Q: An aspartate sits on a helix of the target, a DUF3263 domain-containing protein from Actinomycetes, with arginines close by. How does a nanobody meet it? These are the sequences.

Target: MAELTDRDRAVLELESRGWRTAGAKEQAIRQELGISATRYYQLLGALLDRPEALAHAPVLVNRLRRVRQSRRDARQ

Starting nanobody: QLQLVESGGGLVQAGGSMRLSCAASGTLFGYFMGWHRQAPGKQRELVAKILVGIIEYDDSVKGRFTISRDNTKNTVYLQMNSLKVEDTAVYYCAARNLFEGPLIYWGQGTQVTVSS

The two are predicted to dock like this:
Amino acid sequence: MAELTDRDRAVLELESRGWRTAGAKEQAIRQELGISATRYYQLLGALLDRPEALAHAPVLVNRLRRVRQSRRDARQ
Amino acid sequence: QLQLVESGGGLVQAGGSMRLSCAASGTLFGYFMGWHRQAPGKQRELVAKILVGIIEYDDSVKGRFTISRDNTKNTVYLQMNSLKVEDTAVYYCAARNLFEGPLIYWGQGTQVTVSS
């Protein structure tokens, strides 16, 4: 099984925290990872489709996949 | 260009403790920080690494060494407890930005000598 990169694990770790507000999370993304929120969510979206991410953090990844599916369904 | 300066090395008796510091010339946001060491006649090896909330240690130091960082001071630390003669090496601080190319910045190194 291919392993996640350090970048991948850093994105998943930050996502795993209990964020009170979207603003606090986006500030942490800039201050801890040094990237934009837009780039962060692009990287996270790509990770959700990878079996390595599911293996690494199954509860988180399954929850995020359900949220993504719900948002896709609501747009219809 | 990020510059790194290690300090805190020296001579210590086996079983003792020592704290290394690595001061950076700029902000460490987005940097994966690590401590490496090189013993005489051996290749440089990773000892500990820290990014965001991820901390990992080489098995040989787990439970004895603690890596930490203070982003307000742009400084990374390595607390070394229960030191063994086998920990004798030059210790190097390293930094790599995970999102801006592959370049690794290295400090000059600090000698740690553990005497029996």

A: That is the target's Asp6, numbering sequentially along each chain rather than by an antibody scheme. The binder's Lys49 forms a salt bridge with it, and its Phe32 and Leu98 rest against it. The structures and binding effects that follow may be plausible, but all are computed, not measured.

Q: If the binder's Lys49→Asp is made, does binding suffer?

A: Lys49, in CDR2, pairs with target Asp6 and lies near the like charge of target Arg9. Yes, predicted binding suffers badly, and the variant has no reliable placement on the target. A likely reason is that an attraction to Asp6 becomes a repulsion. Lys49 stays.

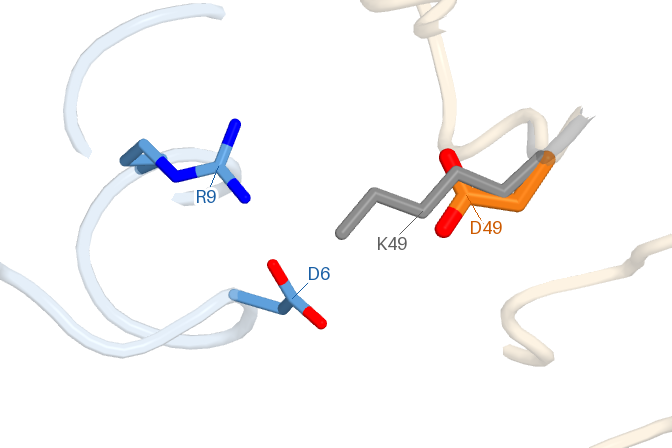
Lys49→Asp laid onto the earlier design's pose near target Asp6 and Arg9, with the old side chain gray, the new one orange and target residues blue. Only one of the repeated predictions is pictured each time, with dashes for its possible hydrogen bonds; a bond that most other predictions lack is treated as absent in the text.

Q: Can I order Gly53→Arg without worrying about losing binding?

A: Gly53, in CDR2, only grazes target Glu13 and Arg17. Yes, binding is expected to improve. Arg53 lies against both, so a long side chain probably adds enough contact to outweigh the like charge of Arg17. This becomes the best design so far.

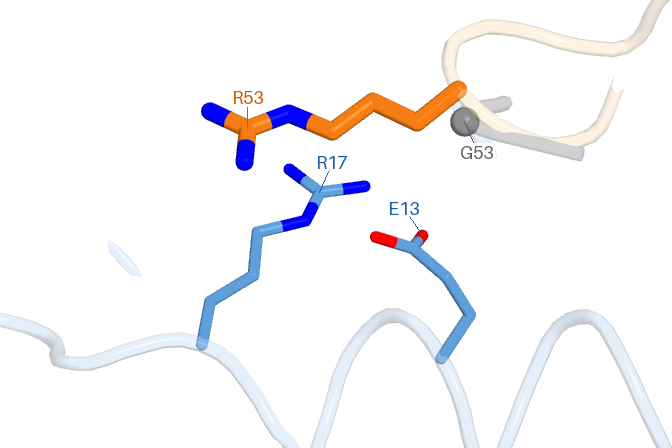
Gly53→Arg beside target Glu13 and Arg17.

Q: Is the interaction likely to be reinforced by adding Asn97→Asp?

A: Asn97, in CDR3, has no lasting contact with the target. No, the interaction is predicted to be severely undermined, with no dependable binding pose. Direct contacts do not explain this, though the new charge might disturb the loop. Asn97 is kept.

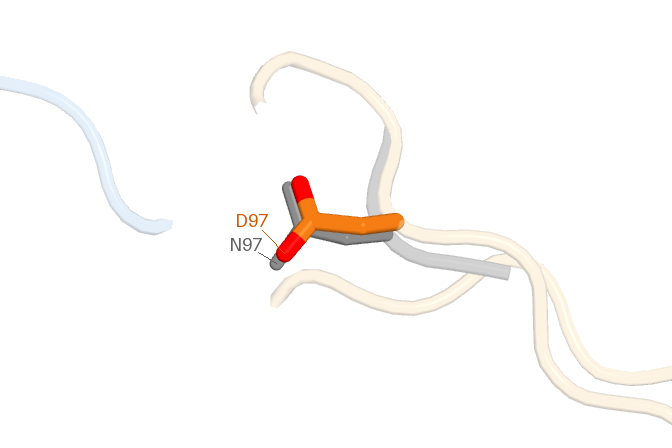
Asn97→Asp, with no target residue close enough to be drawn.

Q: Tell me what Phe99→Leu does to affinity.

A: Phe99, in CDR3, nestles among target Arg7, Leu33, Ile35 and Leu43. The substitution lowers predicted affinity sharply, and no convincing complex emerges. Leucine is still hydrophobic, but probably cannot cover this largely nonpolar patch as the broad ring does. Phe99 remains.

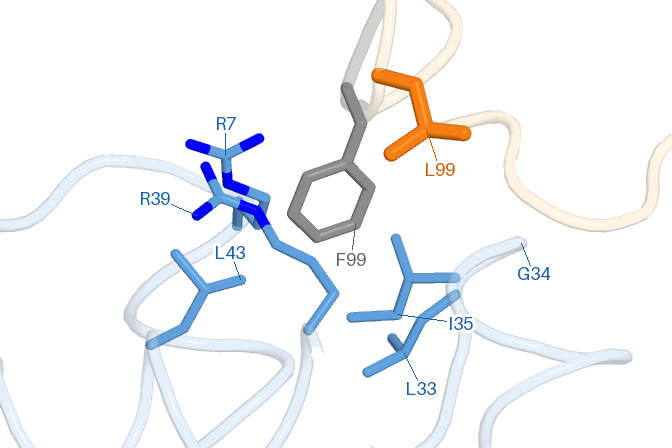
Phe99→Leu among target Arg7, Leu33, Ile35, Arg39 and Leu43.

Q: Is complex formation favoured or disfavoured by Lys49→Glu?

A: The binder's Lys49 still bridges to target Asp6, with target Arg9 nearby. Formation is predicted to be disfavoured. Glu49 puts a negative charge near Asp6, and the binder's Ile54 loses touch with Arg9. Both acids fare worse than lysine here, which suggests that repulsion from Asp6 outweighs any attraction to Arg9. The lysine is retained.

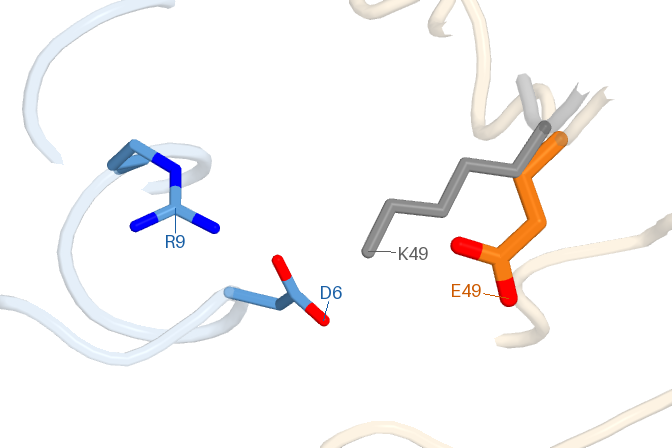
Lys49→Glu near target Asp6 and Arg9.

Q: Say what Ile54→Trp does to the interaction.

A: Ile54, in CDR2, lies along target Arg9, Ala10 and Glu13. Nothing notable happens, as the modelled interaction holds. Trp54 covers target Asp6, Arg9 and Ala10, but the binder's Leu51 leaves Ala10 and its Arg53 leaves Glu13. The bulky ring seems to trade some contacts for others, and it is not carried forward.

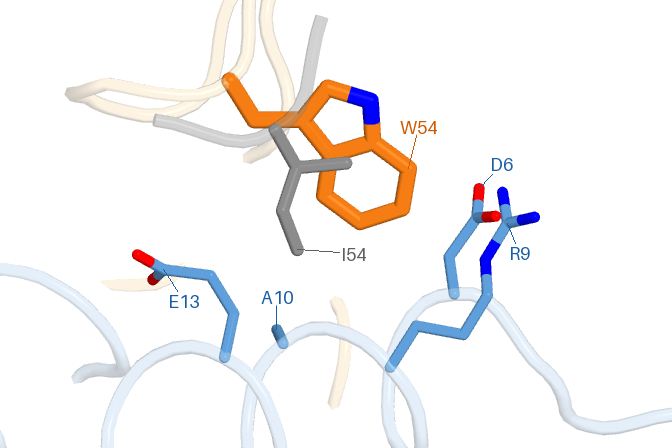
Ile54→Trp alongside target Asp6, Arg9, Ala10 and Glu13.

Q: Would binding suffer with the binder's Phe32→Trp?

A: Phe32, in CDR1, rests against target Asp6. No, predicted binding holds steady. Trp32 keeps that contact and adds a hydrogen bond to Asp6. Among other shifts, the binder's Phe99 gains a backbone hydrogen bond to target Arg39, while its Leu98 loses one to target Arg7. Gains and losses may cancel, and Phe32 stays at this step.

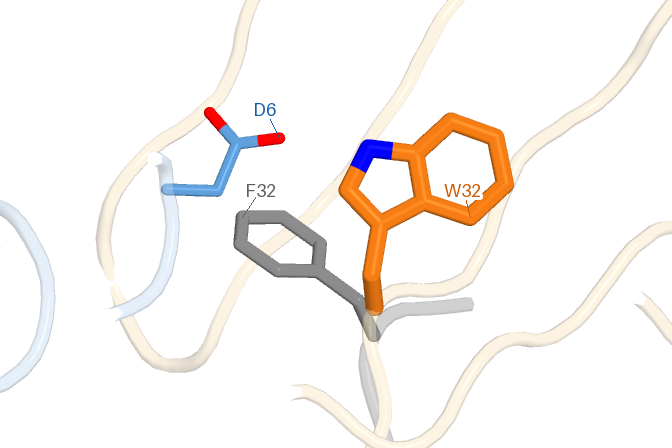
The binder's Phe32→Trp next to target Asp6.

Q: Can I order Leu98→Val without risking binding?

A: Leu98, in CDR3, touches target Asp6 and makes a backbone hydrogen bond to target Arg7. Yes, binding is expected to stay about level. Val98 touches both residues without that bond, while the binder's Gly30 gains a backbone hydrogen bond with target Leu33. It looks like an even exchange, and the best design so far is unchanged.

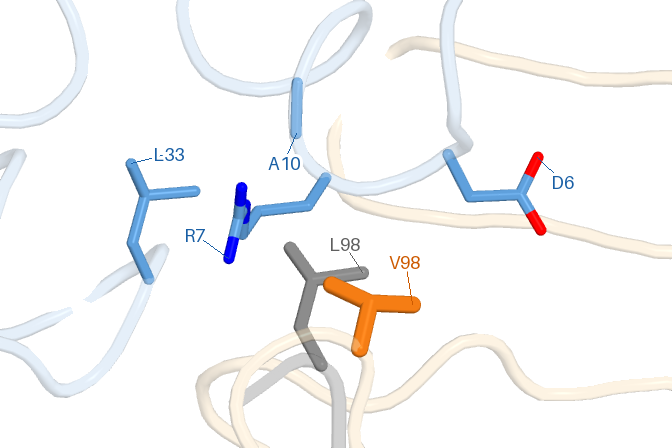
Leu98→Val with target Asp6, Arg7, Ala10 and Leu33.

Q: Is the binder's Phe32→Lys likely to reinforce the interaction?

A: The Phe32 ring meets target Asp6 but carries no charge. Yes, the predicted interaction is reinforced. Lys32 forms a salt bridge with Asp6, and the binder's Leu51 now touches that aspartate too, although Lys49 gives up its own bridge. Position 32 may be the better place from which to offer a positive charge. Lys32 joins Arg53 in the best design so far.

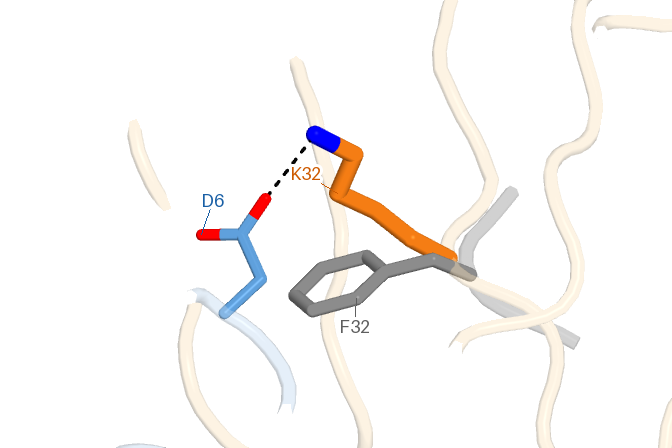
The binder's Phe32→Lys next to target Asp6.

Q: What does Arg53→Lys do to affinity?

A: The binder's Arg53 lies against target Glu13 and Arg17. The substitution lowers computed affinity. Lysine has the same charge and the same neighbours, so the contacts leave the drop unexplained. Arginine's longer reach and flat tip may simply fit better, and it is kept.

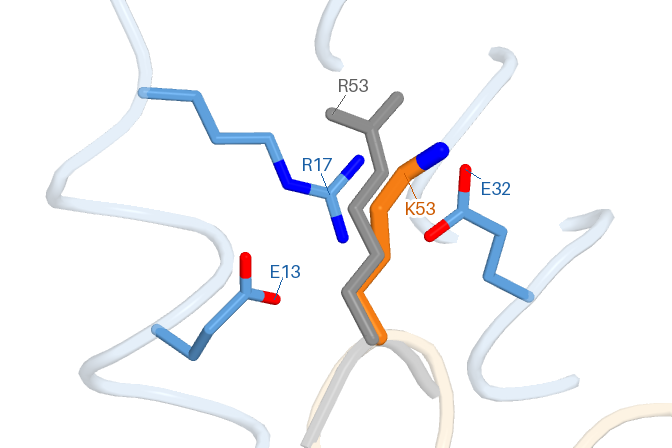
Arg53→Lys near target Glu13, Arg17 and Glu32.

Q: Does Arg53→Gly favour or disfavour the complex?

A: This restores the starting residue where Arg53 meets target Glu13 and Arg17. The complex is disfavoured in the prediction. Glycine hardly reaches either residue, and the binder's Glu56 loses its salt bridge with target Arg9. The arginine apparently still contributes with Lys32 present, so it stays.

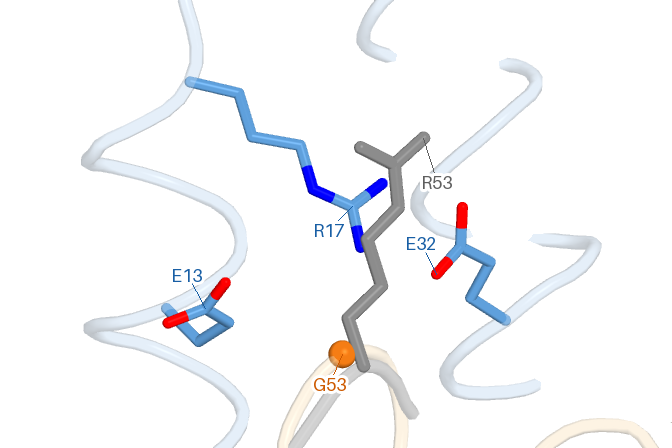
Arg53→Gly near target Glu13, Arg17 and Glu32.

Q: Say what Arg53→Phe does to the interaction.

A: Again the binder starts with Arg53 against target Glu13 and Arg17. The modelled interaction loosens greatly. Phe53 touches Arg17 but not Glu13, and the binder's Leu98 no longer presses against target Arg7. Bulk alone seems insufficient, and a nonpolar ring probably suits this charged surface poorly. The substitution is dropped.

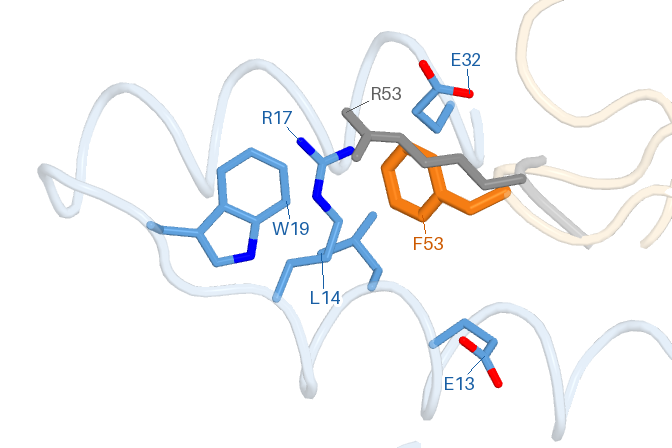
Arg53→Phe among target Glu13, Leu14, Arg17, Trp19 and Glu32.

Q: If the binder's Phe29→Gln is made, does binding suffer?

A: Phe29, in CDR1, leans on target Gln31. No, binding is predicted to hold steady. Gln29 keeps that contact and hydrogen bonds to the backbone of target Arg30 and Gln31. Salt bridges also appear from binder Lys49 to target Asp6 and from binder Arg53 to target Glu32. These polar bonds may only repay the cost of displacing water. Phe29 remains.

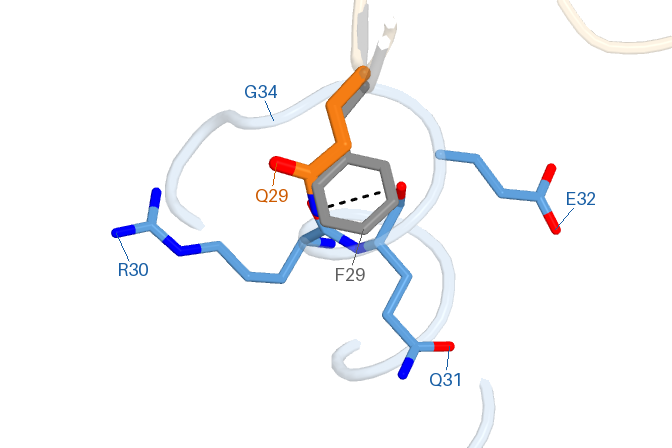
Phe29→Gln beside target Arg30, Gln31, Glu32 and Gly34.

Q: Can I order Phe99→Ile without worrying about binding?

A: The binder's Phe99 spans target Arg7, Leu33, Ile35 and Leu43. No, binding is expected to drop. Of those partners, Ile99 reaches only Ile35. Together with the leucine result, this suggests that the patch needs the size or flatness of a ring as well as a hydrophobic surface. Phe99 is retained.

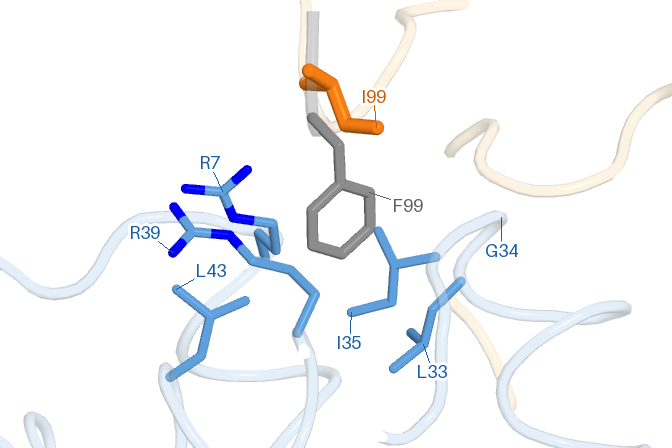
Phe99→Ile among target Arg7, Leu33, Ile35, Arg39 and Leu43.

Q: Is the interaction likely to be reinforced by Leu98→Val on the best design so far?

A: Here the binder's Leu98 touches target Asp6 and Arg7, with a backbone hydrogen bond to the latter. Yes, the predicted interaction is strongly reinforced. Val98 keeps both contacts and sheds the bond. Binder Gly30 gains a backbone hydrogen bond with target Leu33, binder Phe99 reaches target Val11, and binder Val52 trades target Glu32 for Glu13.

The smaller side chain may let the loops settle closer. The same substitution is neutral with Phe32 in the binder, so its benefit appears to depend on Lys32. Val98 is carried forward.

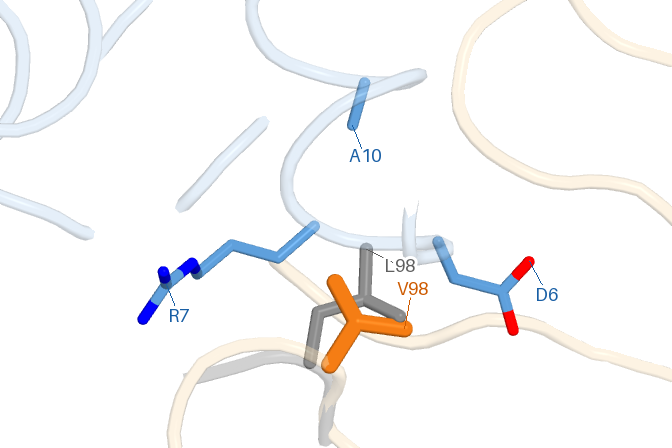
Leu98→Val with target Asp6, Arg7 and Ala10.

Q: Tell me what Val52→Leu does to affinity.

A: Val52, in CDR2, sits against target Ala10 and Glu13. The substitution leaves computed affinity about the same. Leu52 touches target Ala10, Leu14 and Leu33 but gives up Glu13, and the binder's Phe99 loses target Val11. The extra reach probably just redistributes contact, and Val52 stays.

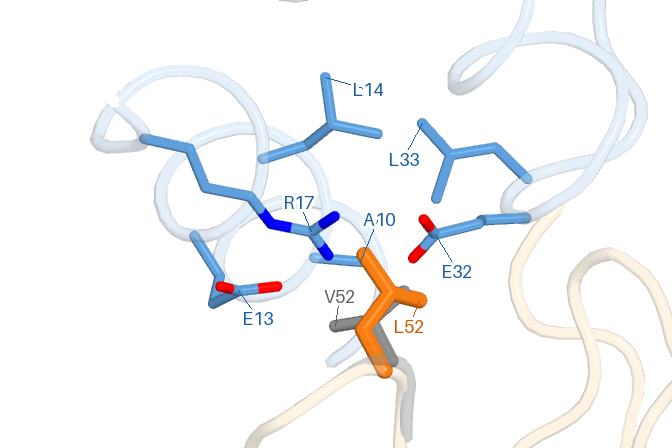
Val52→Leu among target Ala10, Glu13, Leu14 and Leu33.

Q: Which design is best overall?

A: The one combining Phe32→Lys, Gly53→Arg and Leu98→Val. It is predicted to bind far better than the start, with a confidently modelled interface.

Its sequence is: QLQLVESGGGLVQAGGSMRLSCAASGTLFGYKMGWHRQAPGKQRELVAKILVRIIEYDDSVKGRFTISRDNTKNTVYLQMNSLKVEDTAVYYCAARNVFEGPLIYWGQGTQVTVSS

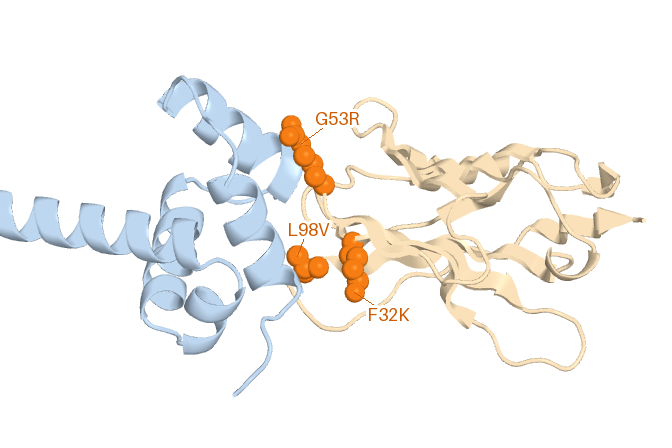
The whole final complex, with the target pale blue, the binder pale orange and the side chains that differ from the start as orange spheres.

Q: What does this target want from a binder?

A: The predictions favour positive charge around target Asp6. In the final design, the binder's Lys32 and Arg96 form the salt bridges, though Arg96 is never varied. They also favour arginine at binder position 53, across target Glu13 and Arg17, and phenylalanine at 99, against target Val11, Leu33, Ile35 and Leu43. A compact valine is preferred at 98 when Lys32 is present.

Around these, the binder's Leu51, Val52 and Ile54 lay hydrophobic side chains along the target helix bearing Ala10, and its Gly30 bonds to the backbone of target Glu32 and Leu33. Binder positions 29, 52 and 54 each tolerate the one alternative tried, without gain.

The predictions argue against acids at binder position 49, aspartate at 97, leucine or isoleucine at 99, and lysine, glycine or especially phenylalanine at 53. They favour judging each side chain together with its neighbours, since a new hydrogen bond need not help, and a substitution that is neutral in one design can matter greatly in another.